The target is a DUF3791 domain-containing protein from Prevotellaceae, possibly a single domain of the full protein. Its binding site is mostly helical and mixes hydrophobic and charged side chains.

Target sequence: MDKIRYINMCITQFGKAFGMPSDMSFNYLKEHKALDFIDECYAAEHLLSLDDAIHDMLIISRRNGGTI

The binder is a 125-residue nanobody that starts from this sequence: DVQLVESGGGLVQPGGSLRLSCAASGRTISTYVVGWFRQAPGKAREFVVAISPSGSTRDAVSLEGRFTISRDNAKNTVYLQINSLRPEDTAVYYCASSRLRSLLYSGSEELWDYWGQGTLVTVSS

Predicted starting complex, target first:
Amino acid sequence: MDKIRYINMCITQFGKAFGMPSDMSFNYLKEHKALDFIDECYAAEHLLSLDDAIHDMLIISRRNGGTI
Amino acid sequence: DVQLVESGGGLVQPGGSLRLSCAASGRTISTYVVGWFRQAPGKAREFVVAISPSGSTRDAVSLEGRFTISRDNAKNTVYLQINSLRPEDTAVYYCASSRLRSLLYSGSEELWDYWGQGTLVTVSS
């Protein structure tokens, strides 16, 4: 799976996990630097289960001001 | 916060074995990725081995399987077994932990949240 498709899948699945539409999920992850993280750490992140990748995105978002 | 304290370092002869301990306090580390790094004199700190909350492990390929990590959640402690010790294994060994699960696969020391003070292993001929 290429990086762009992987990141889009992460955005959609993060939104499903936390009850937000994909556009809100994108804005949340972007604002809290989780998209930058998944992009920079793609080599390691795409080897994880989806649940683990969502977990990492949540951790990074919280470190960068996220409230969920 | 998690506090990590390494122990078990010392002087050992080539070919010997040593077990290092990383005792955690403050919080249980059962949900953390825990890893070992080492820093030889005059060199950059390098990744050795890590263990995930599920028990999956990853070691540095260059170490040829001589380093084995294990976890004892009841004691809130992680161990590093070092076998077939060589003079080049002389280093300060550090344990580190993080909630980020991708650190199992990353060889870099970036994004590790908590670090111990280190324990010195000296392998002398």
């Amino acid at each position: 799976m290429d990086k762009i498709r992987y990141i889009n899948m992460c955005i959609t699945q993060f939104g499903k996990a936390f009850g937000m539409p994909s556009d809100m999920s994108f804005n949340y992850l972007k604002e809290h630097k989780a998209l930058d993280f998944i992009d920079e750490c793609y080599a390691a992140e795409h080897l994880l289960s989806l649940d683990d990748a969502i977990h990492d995105m949540l951790i990074i978002s919280r470190r960068n001001g996220g409230t969920i | 916060d998690v506090q990590l304290v390494e122990s078990g370092g010392g002087l050992v002869q080539p070919g010997g074995s040593l077990r290092l301990s990383c005792a955690a306090s403050g919080r249980t580390i059962s949900t953390y990725v825990v890893g070992w790094f080492r820093q030889a004199p005059g060199k950059a700190r390098e990744f050795v081995v890590a263990i995930s909350p599920s028990g999956s492990t990853r070691d540095a390929v260059s170490l040829e399987g001589r380093f084995t990590i294990s976890r004892d959640n009841a004691k809130n402690t992680v161990y590093l077994q070092i076998n077939s010790l060589r003079p080049e294994d002389t280093a300060v060994y550090y344990c580190a932990s993080s909630r980020l699960r991708s650190l199992l696969y990353s060889g870099s020391e970036e994004l590790w949240d908590y670090w111990g003070q280190g324990t010195l292993v000296t392998v002398s001929s």

Numbering runs sequentially along each chain, not by an antibody scheme. All structures and effects here are computed, not measured. Each step mutates the nanobody's CDR3 loop and is compared with the parent sequence, the best design so far.

The first step changes serine 98 to leucine, arginine 101 to lysine and serine 102 to threonine. Computed binding goes down sharply, and the complex cannot be modelled reliably. In the parent, Ser98 grazes the target's Arg63, Arg101 forms a salt bridge with its Asp52, and Ser102 hydrogen-bonds to its Glu45 and Asp56. No one mutation can be blamed.

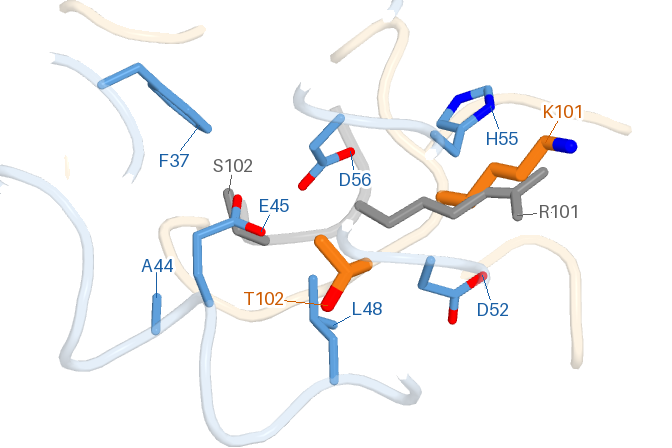
Positions 101 and 102, with the variant overlaid on the parent's pose near target Glu45, Asp52 and Asp56; old side chains are gray, new ones orange and target residues blue. Throughout, dashed lines are the polar contacts of just the one model drawn; only those that persist from model to model count as bonds in the text.

Changing leucine 100 to asparagine is predicted to impair binding severely. Leu100 rests against the target's Asp56, Ile59 and Ile60, whereas the variant finds no dependable placement. A polar amide probably suits the two isoleucines poorly.

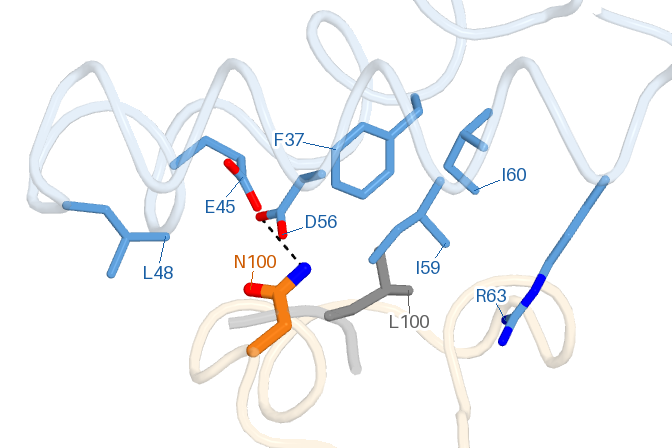
Leucine 100 to asparagine, with target Phe37, Asp56, Ile59 and Ile60.

With aspartate 113 to asparagine, predicted affinity falls. The salt bridge to the target's Arg63 becomes a neutral hydrogen bond. Although the binder's Leu100 gains contact with target Phe37, this apparently does not make up for the lost charge pair.

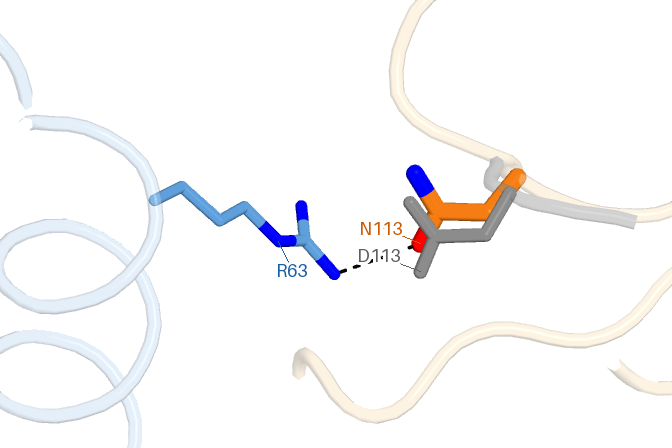
Aspartate 113 to asparagine, with target Arg63.

Leucine 100 to tyrosine scores far below the parent sequence and leaves the binding mode uncertain. The ring may be too bulky for the space leucine fills beside the target's Ile59 and Ile60.

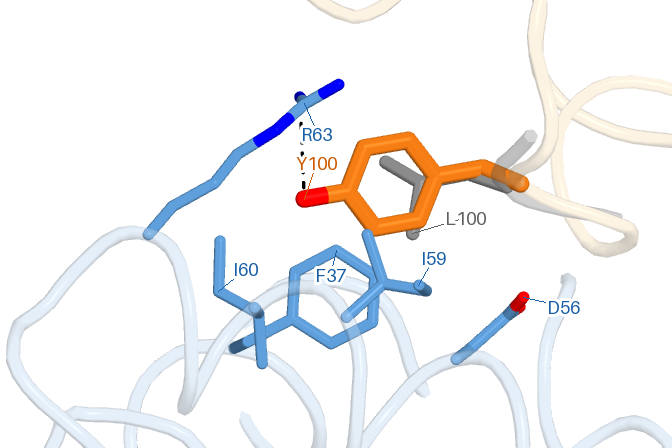
Leucine 100 to tyrosine, with target Phe37, Ile59 and Ile60.

For leucine 100 to methionine, computed binding drops steeply, again without a trustworthy model of the complex. Methionine is hydrophobic and similar in size, so leucine's branched shape seems to matter as well.

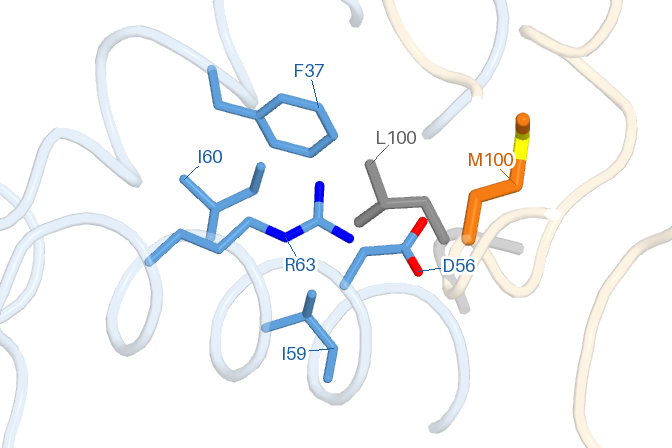
Leucine 100 to methionine, overlaid on the parent's pose, with target Phe37, Ile59 and Ile60.

Mutating arginine 99 to tryptophan is predicted to impair binding. Both residues lie against the target's Ile59 and hydrogen-bond to its His55 through their backbone, so the contacts do not explain the decline.

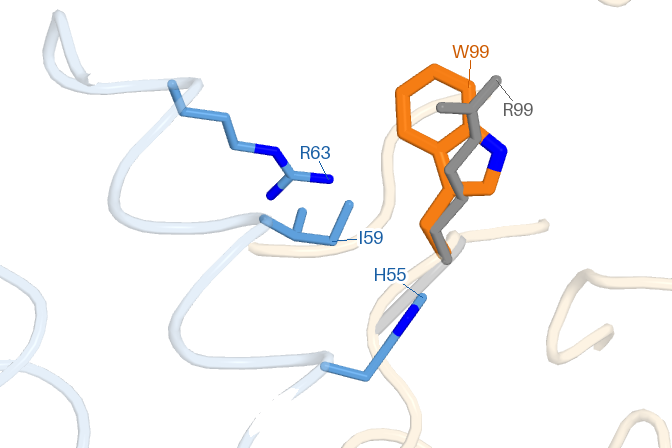
Arginine 99 to tryptophan, with target His55, Ile59 and Arg63.

The next step combines arginine 101 to isoleucine, leucine 111 to isoleucine and aspartate 113 to glycine. Predicted affinity falls a long way, and no credible arrangement emerges. The mutations remove the side chains that form salt bridges with the target's Asp52 and Arg63 and reshape the one touching its Phe37. Their effects cannot be separated.

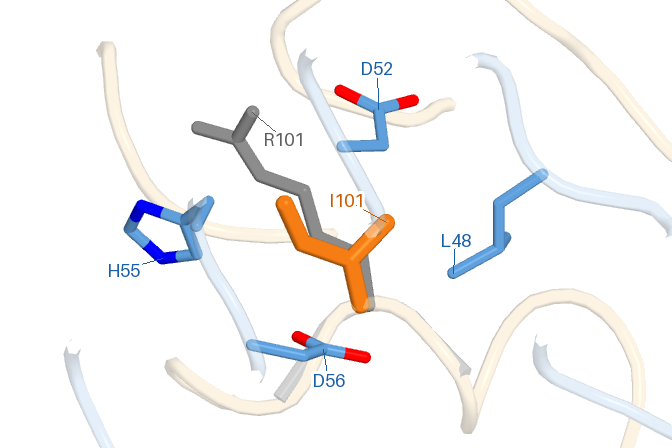
Arginine 101 to isoleucine, with target Leu48, Asp52, His55 and Asp56.

Arginine 99 to glycine scores below the parent. The backbone hydrogen bond to target His55 survives, but contact with target Ile59 goes, and the binder's Leu111 leaves target Phe37. Glycine's flexibility may loosen the loop.

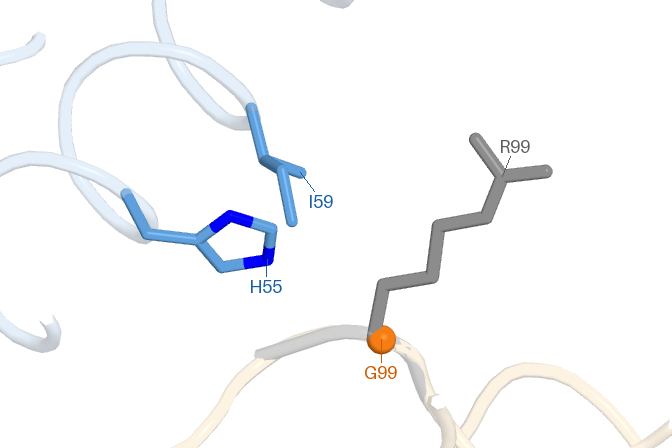
Arginine 99 to glycine, with target His55 and Ile59.

When a step changes serine 106 to tyrosine, computed binding goes down heavily. Ser106 only brushes the target's Ala44, and the variant cannot be placed with confidence. So light a contact explains little, though a large ring might disturb the loop's shape.

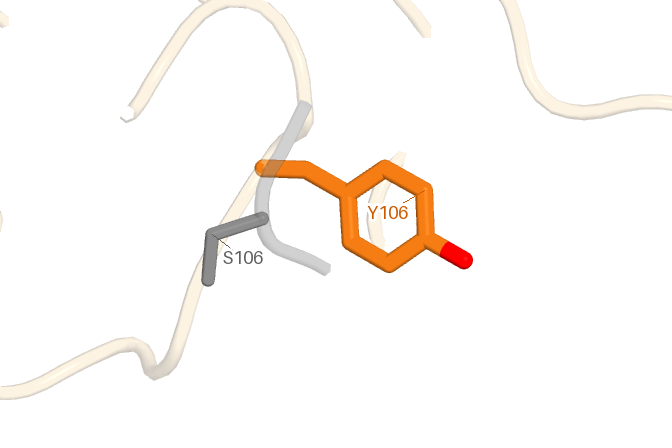
Serine 106 to tyrosine, with no target residue near enough to be drawn.

Arginine 101 to asparagine is predicted to impair binding greatly. Asparagine still touches the target's Leu48 and Asp52, keeps the backbone bond to Asp56, and hydrogen-bonds to His55 and the Asp52 backbone. However, the salt bridge is gone, and the binder's Arg99 loses its backbone bond to target His55. A short side chain may cover this surface too poorly for new hydrogen bonds to compensate.

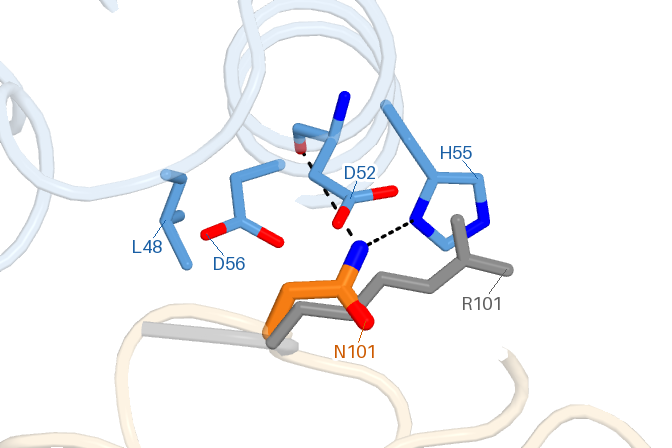
Arginine 101 to asparagine, with target Leu48, Asp52, His55 and Asp56.

Tyrosine 105 to asparagine scores well below the parent. The tyrosine covers the target's Ala44, Leu47 and Leu48. Asparagine gains a hydrogen bond to the Ala44 backbone but no longer reaches Leu48, suggesting that this patch needs a broad nonpolar surface.

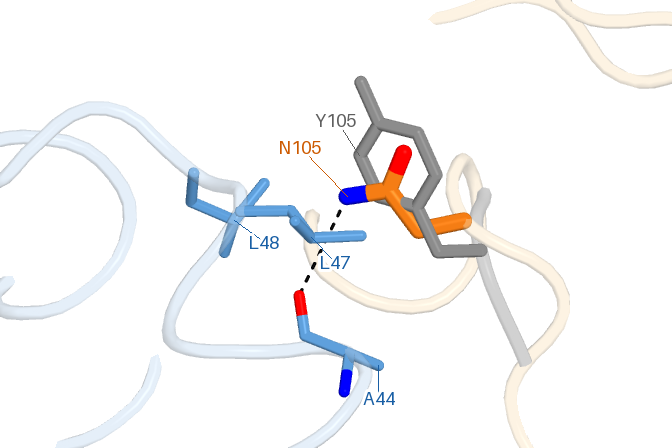
Tyrosine 105 to asparagine, with target Ala44, Leu47 and Leu48.

With tyrosine 105 to arginine, computed binding goes down. Of the ring's partners on the target, only Ala44 stays in contact. The binder's Arg101 also loses target Leu48, and its Ser102 loses target Ala44. A flexible, charged chain seems a poor substitute for the ring.

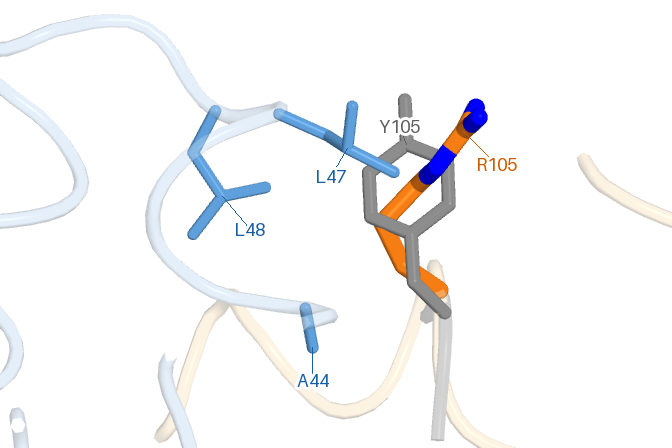
Tyrosine 105 to arginine, with target Ala44, Leu47 and Leu48.

Changing serine 102 to valine is predicted to improve binding, and the variant becomes the parent sequence. Valine gives up the side-chain hydrogen bonds to the target's Glu45 and Asp56, while keeping contact with Ala44 and Glu45 and the backbone bond to Asp56. It probably fills this partly hydrophobic spot better than serine.

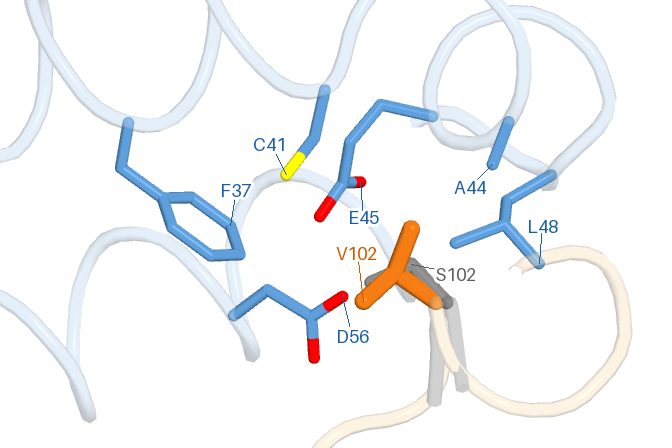
Serine 102 to valine, with target Phe37, Ala44, Glu45 and Asp56.

With arginine 99 to glutamate, predicted affinity rises, and the mutation is carried forward. In both designs, position 99 makes just its backbone hydrogen bond to target His55, so contacts do not account for the gain. A negative charge may be welcome near the target's Arg63, an advantage that tryptophan and glycine would not offer.

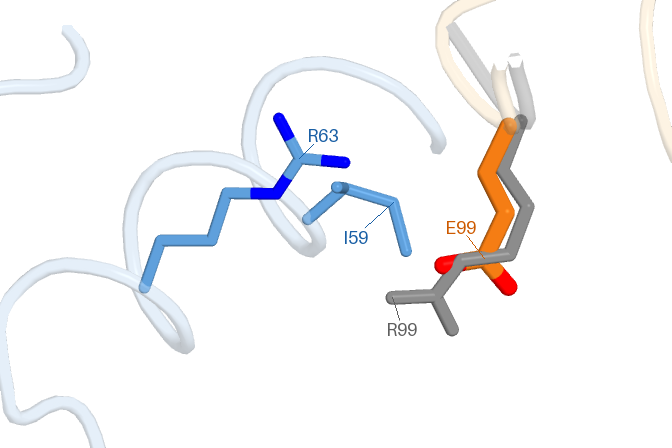
Arginine 99 to glutamate, with target Ile59 and Arg63.

Another step joins arginine 101 to tyrosine, leucine 103 to threonine and serine 108 to alanine. The variant scores above the parent and replaces it. Tyr101 gives up the salt bridge to target Asp52 but lies across Leu48, Asp52 and His55, retaining the backbone bond to Asp56. The binder's Glu99 now forms a salt bridge with target Arg63. Positions 103 and 108 make no lasting target contact before or after, and this step alone cannot assign credit.

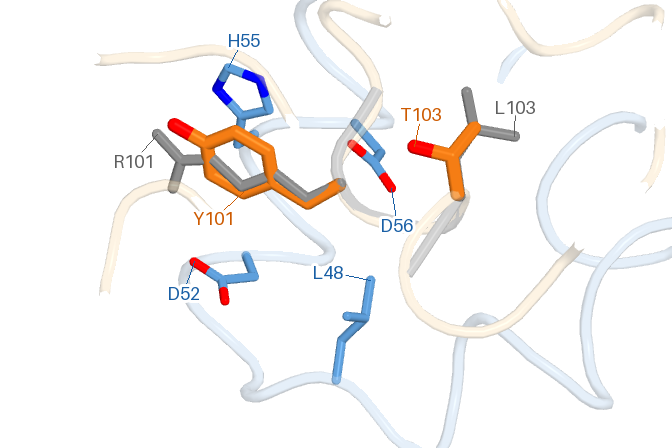
Arginine 101 to tyrosine and leucine 103 to threonine, with target Leu48, Asp52, His55 and Asp56.

Reverting tyrosine 101 to arginine leaves computed binding about level, and the parent keeps Tyr101. Arginine covers the same target residues and restores the Asp52 salt bridge, so that bridge appears optional. The preceding gain may therefore owe more to Thr103, Ala108 or both, perhaps through loop shape.

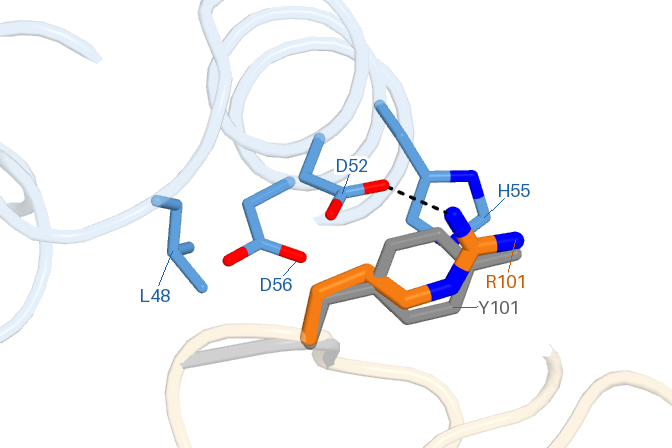
Tyrosine 101 to arginine, with target Leu48, Asp52, His55 and Asp56.

Tyrosine 105 to phenylalanine scores about the same as the parent, which is retained. Either ring covers the target's Ala44, Leu47 and Leu48, so the hydroxyl seems to contribute little.

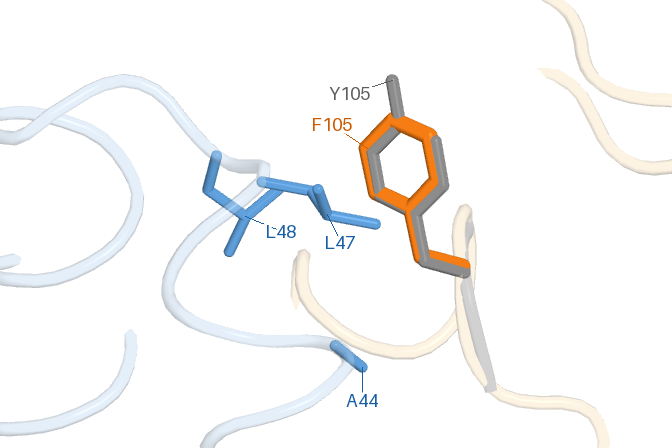
Tyrosine 105 to phenylalanine, with target Ala44, Leu47 and Leu48.

The best design overall carries Glu99, Tyr101, Val102, Thr103 and Ala108. It scores far above the starting nanobody, and its interface is predicted with confidence.

Final sequence: DVQLVESGGGLVQPGGSLRLSCAASGRTISTYVVGWFRQAPGKAREFVVAISPSGSTRDAVSLEGRFTISRDNAKNTVYLQINSLRPEDTAVYYCASSELYVTLYSGAEELWDYWGQGTLVTVSS

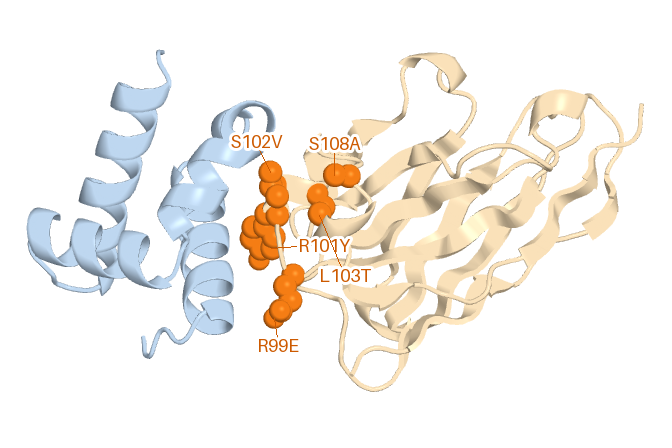
The whole final complex, with the target pale blue, the binder pale orange and side chains that differ from the start as orange spheres.

Against this target, the predictions favor a CDR3 that covers the hydrophobic patches with well-fitting side chains. Binder position 100 prefers leucine, set against the target's Phe37, Asp56, Ile59 and Ile60. Position 102 prefers valine to serine beside target Phe37, Ala44 and Glu45, and Leu111 also touches Phe37. Position 101 does best with a large side chain, tyrosine or arginine, across target Leu48, Asp52 and His55. Position 105 calls for an aromatic ring over target Ala44, Leu47 and Leu48. Acidic residues at 99 and 113 pair with the target's Arg63, while backbone hydrogen bonds link 99 to its His55 and both 101 and 102 to its Asp56.

The predictions argue against asparagine, tyrosine or methionine at 100, tryptophan or glycine at 99, arginine at 105, tyrosine at 106, and neutralizing Asp113. They also disfavor trading the large side chains at 101 and 105 for asparagine, even when it adds hydrogen bonds.